The target is the bacterial ATP synthase epsilon chain.

Target sequence: MTDRFLLSVLTPDTKIFDGSVDHVAVSGDQGEFGVLPGHYPYITAVRPGALSLETKDGKQVWAVGPGFAQVAAEKVSIVVSSCRPVADIDVEASKQALAQAEKVLLDASPGDSEYADAEIEAAIALGEIVAAERLQG

Starting nanobody, numbered sequentially along the chain: EVQLVESGGGLVQTGGSLRLSCTASGSILSFYIMGWYRQVPGTQYELVAGITRSGGTFYEDSVKGRFTISRDNAKNTLYLQMNSLKPEDTGMYYCAGVSTRTGDLSWGQGTQVTVSS

Structure prediction before any mutation:
Amino acid sequence: MTDRFLLSVLTPDTKIFDGSVDHVAVSGDQGEFGVLPGHYPYITAVRPGALSLETKDGKQVWAVGPGFAQVAAEKVSIVVSSCRPVADIDVEASKQALAQAEKVLLDASPGDSEYADAEIEAAIALGEIVAAERLQG
Amino acid sequence: EVQLVESGGGLVQTGGSLRLSCTASGSILSFYIMGWYRQVPGTQYELVAGITRSGGTFYEDSVKGRFTISRDNAKNTLYLQMNSLKPEDTGMYYCAGVSTRTGDLSWGQGTQVTVSS
């Protein structure tokens, strides 16, 4: 009996991953969570950060933006607004983007579209920073 | 807190169409991503379709080509147009969103869709 399960990771433009994995970890509402075979079904938010997965061929790490995770008995489906290989991330550029977005959040009103745009930019940048730090540690 | 309320469900024959609506109590642009899930009671939830704030869409394979997700930002309403309905589309349909401000998941109460043969 195998301890693997199916994983699907999607963005609006493309299917990033579809296959069998031993493990997947992603940031949720209550912090990082891992999924093992036979876990109880649930749906939760995905927070910006690292998505790591493990196959028989090794480990992969991605930076993801916000999204949904659906956990079922034999399959996990993850849909995220953005997904990038952690190797492509320039951490210093991400830190600058976060700082710039945070300046906008201080000046704008929560009801403005400018505020919502800055929230998205901050989330993306934070996810990149967290994902890059996860690879180094 | 932005609340989500679904409507538009009902009983329809195989091959028919329905349009579901999800009305938000505030701006739907305050969500990073919104989507529709469905469930037959006692079974697992299934993602049906999603839309990001920038307008990118995604669909479960079983509904692709038959269902269309869309939104009207001025009315703060998310839609699911369901065509060529099949009995296996029967279920409770929920609208969900992830807040840009809190990162929390919001769900509606659901609307029942029943497709008869």

All structures and outcomes here are computed, not measured, with each effect judged by comparing the scores of predicted interfaces.

Problem: How does S54→R + D104→S, in CDR2 and CDR3, compare with the starting design?

Solution: It ranks better and becomes the template for further mutations. Binder S54 has no steady partner, whereas R54 forms a salt bridge with target E121. Binder D104 sits near the like-charged target D29, and neutral serine probably relieves that repulsion. Either mutation, or both, could account for the gain.

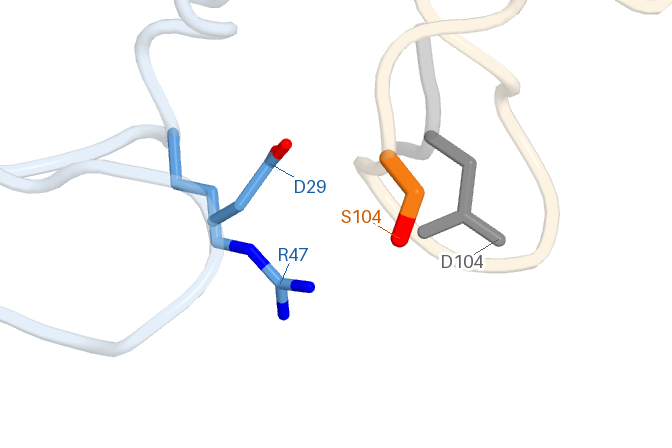
D104→S beside target D29 and R47, with the old side chain gray, the new one orange and target residues blue. Each close-up shows one of several predicted models, with close polar atoms joined by dashes; the description keeps to bonds found in a majority of the models.

Problem: What does G35→I do in CDR1?

Solution: The candidate is inferior by the score, so the template stands. Glycine only grazes target F68. Isoleucine packs against that ring, but binder Y37 loses its own contact with it, and binder L47 loses target V79. The added bulk seems to displace useful framework packing.

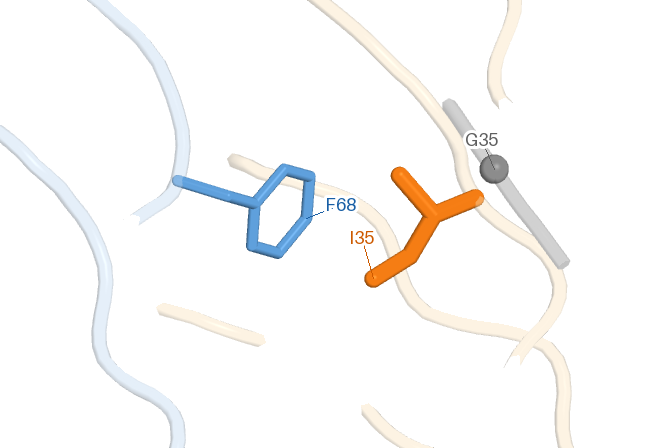
G35→I next to target F68.

Problem: How does the CDR1 pair I33→Y + G35→A fare?

Solution: It ranks far worse and is discarded. In the template, binder I33 rests on target G67 and F68, with binder G35 close to the same ring. The candidate cannot be placed reliably on the target, so there are no new contacts to explain the drop.

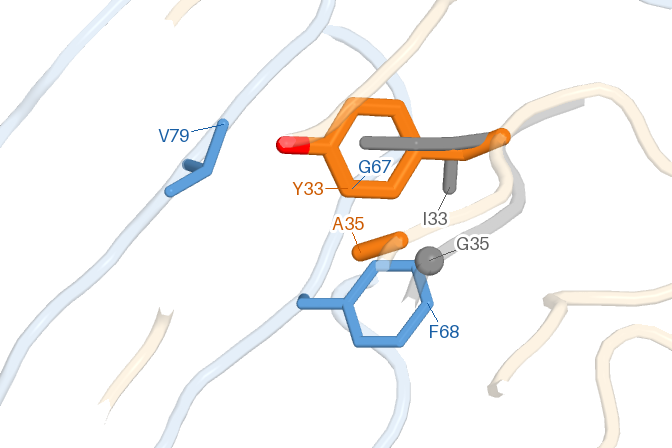
I33→Y + G35→A with target G67, F68 and V79.

Problem: What follows from L105→I in CDR3?

Solution: This candidate is superior by the score and becomes the template. Isoleucine keeps leucine's contacts with target I43, T44 and F68 and adds A45, suggesting that branching nearer the backbone fits this largely hydrophobic strand surface. Elsewhere, binder L29, Y94 and W107 gain contacts with target A116, L36 and G34, respectively, while a backbone hydrogen bond to target Q70 is lost.

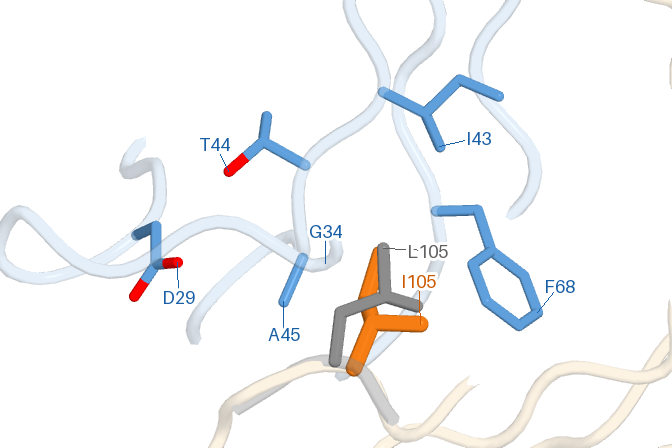
L105→I among target I43, T44, A45 and F68.

Problem: Where does L29→T + F58→Y, in CDR1 and CDR2, rank?

Solution: It ranks worse and is set aside. The shorter threonine hardly reaches target A116, which leucine packs against. Binder F58 covers target L10, T11, P12, V79 and V80, but tyrosine retains only L10 and V79. Lost packing at either site may be responsible.

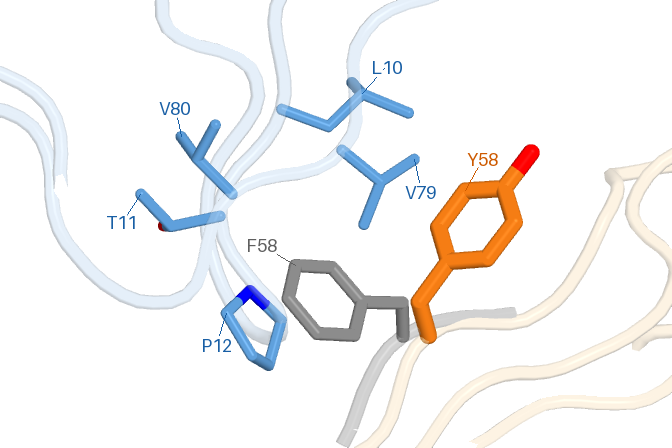
F58→Y with target L10, T11, P12, V79 and V80.

Problem: What happens with G56→S + F58→L, both in CDR2?

Solution: The pair is inferior by the score and is not kept. Serine presses on target P12, which glycine merely brushes. Leucine holds target P12 and V79 but gives up L10, T11 and V80. This patch may need phenylalanine's broad ring, although the serine could also be at fault.

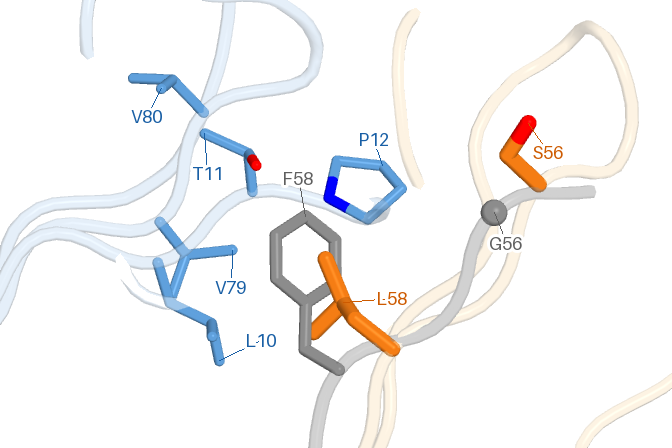
G56→S + F58→L near target L10, T11, P12, V79 and V80.

Problem: How does T100→Y + G103→R in CDR3 compare with the template?

Solution: It ranks worse, leaving the template unchanged. Tyrosine still touches target E119 but lacks threonine's hydrogen bond to it. Like glycine, arginine makes only glancing contacts, and it brings positive charge near target R47. Either feature could be costly.

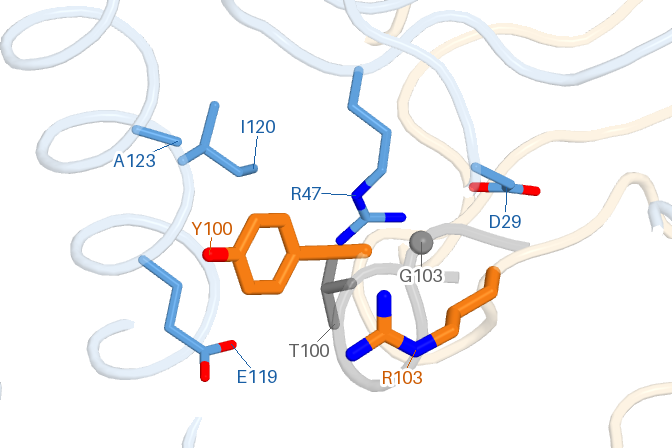
T100→Y + G103→R with target D29, R47 and E119.

Problem: What is the effect of Y32→F + I105→V, in CDR1 and CDR3?

Solution: The score is about level, and the template stays. Phenylalanine preserves tyrosine's packing against target P66, E119, I120 and A123, so the hydroxyl looks dispensable. The smaller valine loses target I43 but keeps T44, A45 and F68, apparently enough in this pairing.

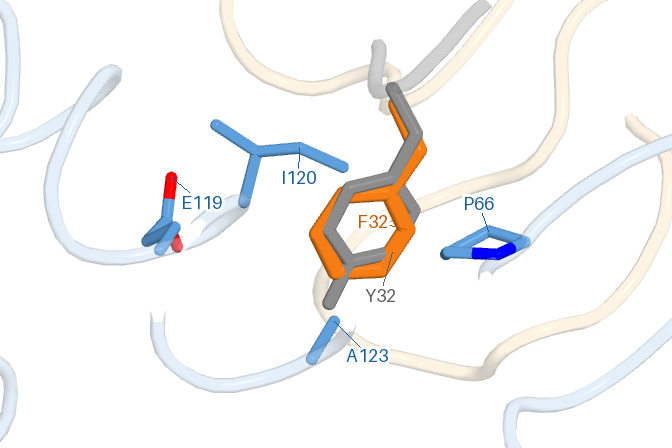
Y32→F against target P66, E119, I120 and A123.

Problem: How does G35→E in CDR1 perform?

Solution: It is far inferior by the score and is dropped. Glutamate lies against target F68, which glycine barely meets, and binder L47 loses target V79, as it does with isoleucine here. Crowding probably hurts both variants, and burying a charge beside an aromatic ring may add to the penalty.

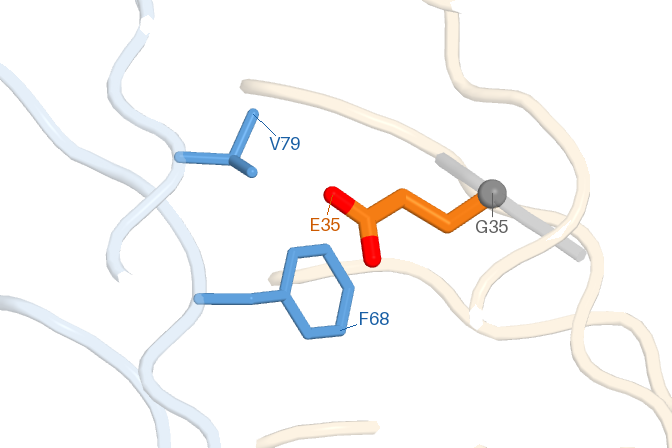
G35→E beside target F68 and V79.

Problem: What comes of R53→S + G103→E, in CDR2 and CDR3?

Solution: The candidate ranks better and takes over as the template. Where glycine scarcely touches target R47, glutamate packs against it and forms a salt bridge. Serine gives up arginine's packing and hydrogen bond with target A116 and its salt bridge with target E119, and only skims target I120. The new contact is a plausible source of the gain, but neither mutation is tested alone.

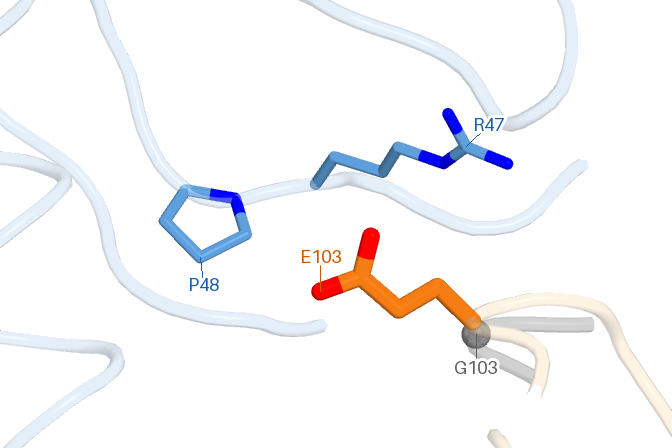
G103→E beside target R47 and P48.

Problem: Where does G56→F in CDR2 leave the design?

Solution: It ranks far worse, so glycine stays. Phenylalanine turns a faint contact with target P12 into full packing, and no loss appears elsewhere. The contacts do not explain this result; the loop may need glycine's small size or backbone freedom.

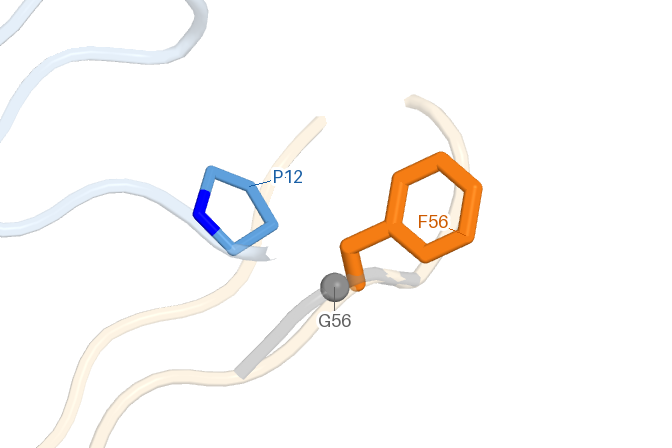
G56→F next to target P12.

Problem: What does E103→I do in CDR3?

Solution: It ranks about the same, and the template keeps glutamate. Isoleucine still packs against target R47 but cannot form the salt bridge. This suggests that negative charge is optional here and that nonpolar contact with the arginine serves about equally well.

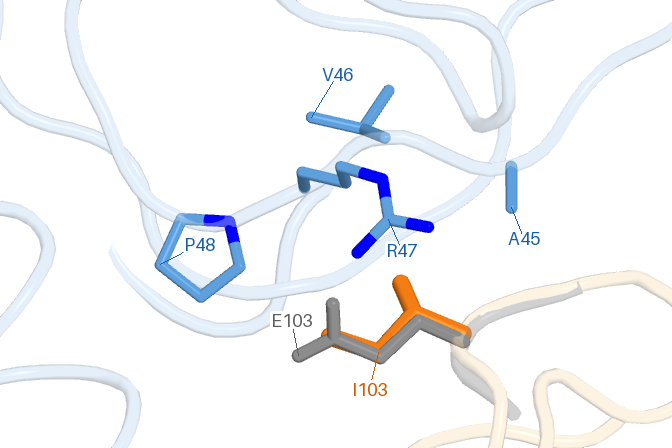
E103→I with target A45, V46, R47 and P48.

Problem: How does G56→D + T100→R, in CDR2 and CDR3, fare?

Solution: By the score it is inferior, and neither mutation is kept. Aspartate rests on target P12, as the other replacements for binder G56 do. Arginine trades threonine's hydrogen bond to target E119 for a salt bridge and also reaches target A116. Losing glycine may outweigh these added contacts, though the two effects cannot be separated.

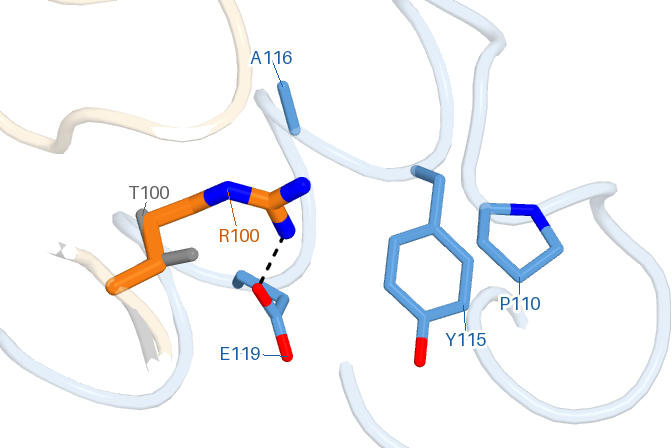
T100→R near target P110, Y115, A116 and E119.

Problem: What results from V98→Y + T100→Y in CDR3?

Solution: This pair ranks far worse and is rejected. Binder Y98 keeps valine's contacts with target A45 and F68 and adds P66. Binder Y100 leaves target E119, and the hydrogen bond, for target P48 and A123. Binder T52 and R54 also lose packing against target S81 and E121, respectively, hinting that the large rings shift how the nanobody sits.

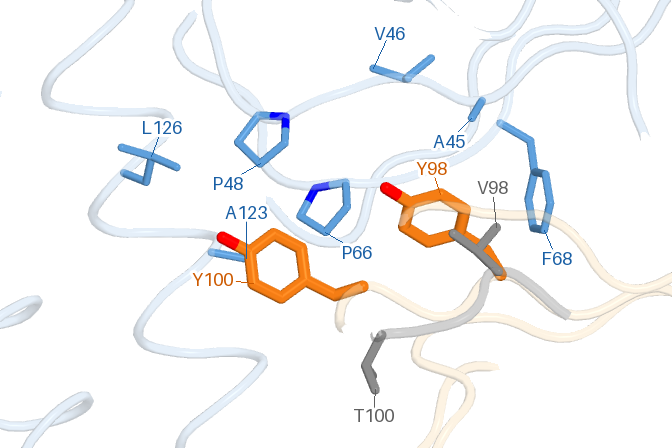
V98→Y + T100→Y among target A45, P48, P66, F68 and A123.

Problem: How does Y32→F + R54→N, in CDR1 and CDR2, compare?

Solution: It roughly ties with the template, which is retained. Phenylalanine again reproduces tyrosine's packing. Asparagine keeps arginine's contact with target I120 but loses the packing and salt bridge with target E121, so that bridge appears inessential in this setting.

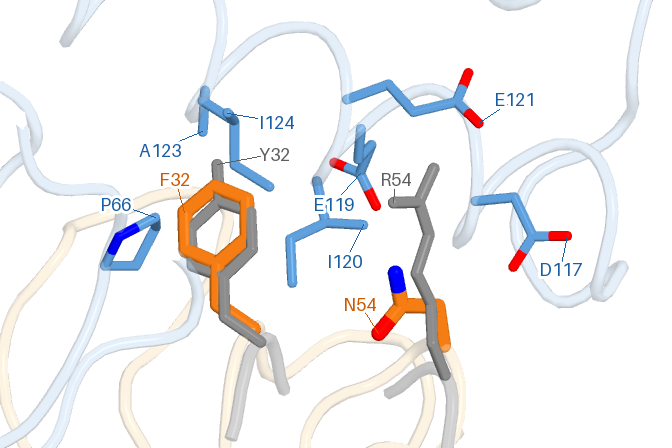
Y32→F + R54→N with target P66, E119, I120, E121 and A123.

The best design overall carries R53→S + S54→R + G103→E + D104→S + L105→I. It ranks far better than the start, and its interface is predicted with confidence.

Final sequence: EVQLVESGGGLVQTGGSLRLSCTASGSILSFYIMGWYRQVPGTQYELVAGITSRGGTFYEDSVKGRFTISRDNAKNTLYLQMNSLKPEDTGMYYCAGVSTRTESISWGQGTQVTVSS

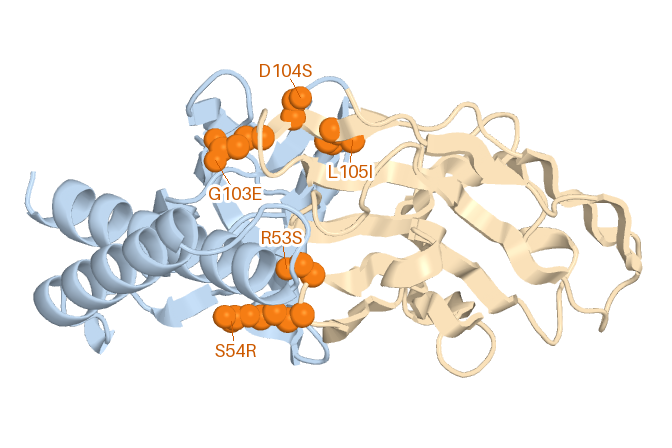
The final complex, with the target pale blue, the binder pale orange and side chains that differ from the start as orange spheres.

The predictions favor a binder that covers the strand surface around target I43, A45 and F68 with hydrophobic side chains: binder I33, Y37, A96, V98, W107 and, at 105, isoleucine rather than leucine. Alongside these, they favor phenylalanine at binder 58 for the patch around target P12 and V79, an aromatic ring at binder 32 against the helix bearing target I120, and a small hydrogen-bonding threonine at binder 100 facing target E119. The evidence for these three positions comes from paired mutations.

Near target D29 and R47, the better-ranked designs have a neutral residue at binder 104 and either glutamate or isoleucine at 103, while the salt bridges from binder 54 and 103 each look optional. The predictions argue against replacing binder G35 or G56 and, less certainly, against bulky side chains at binder 98 and 100 or like charges facing each other across the interface.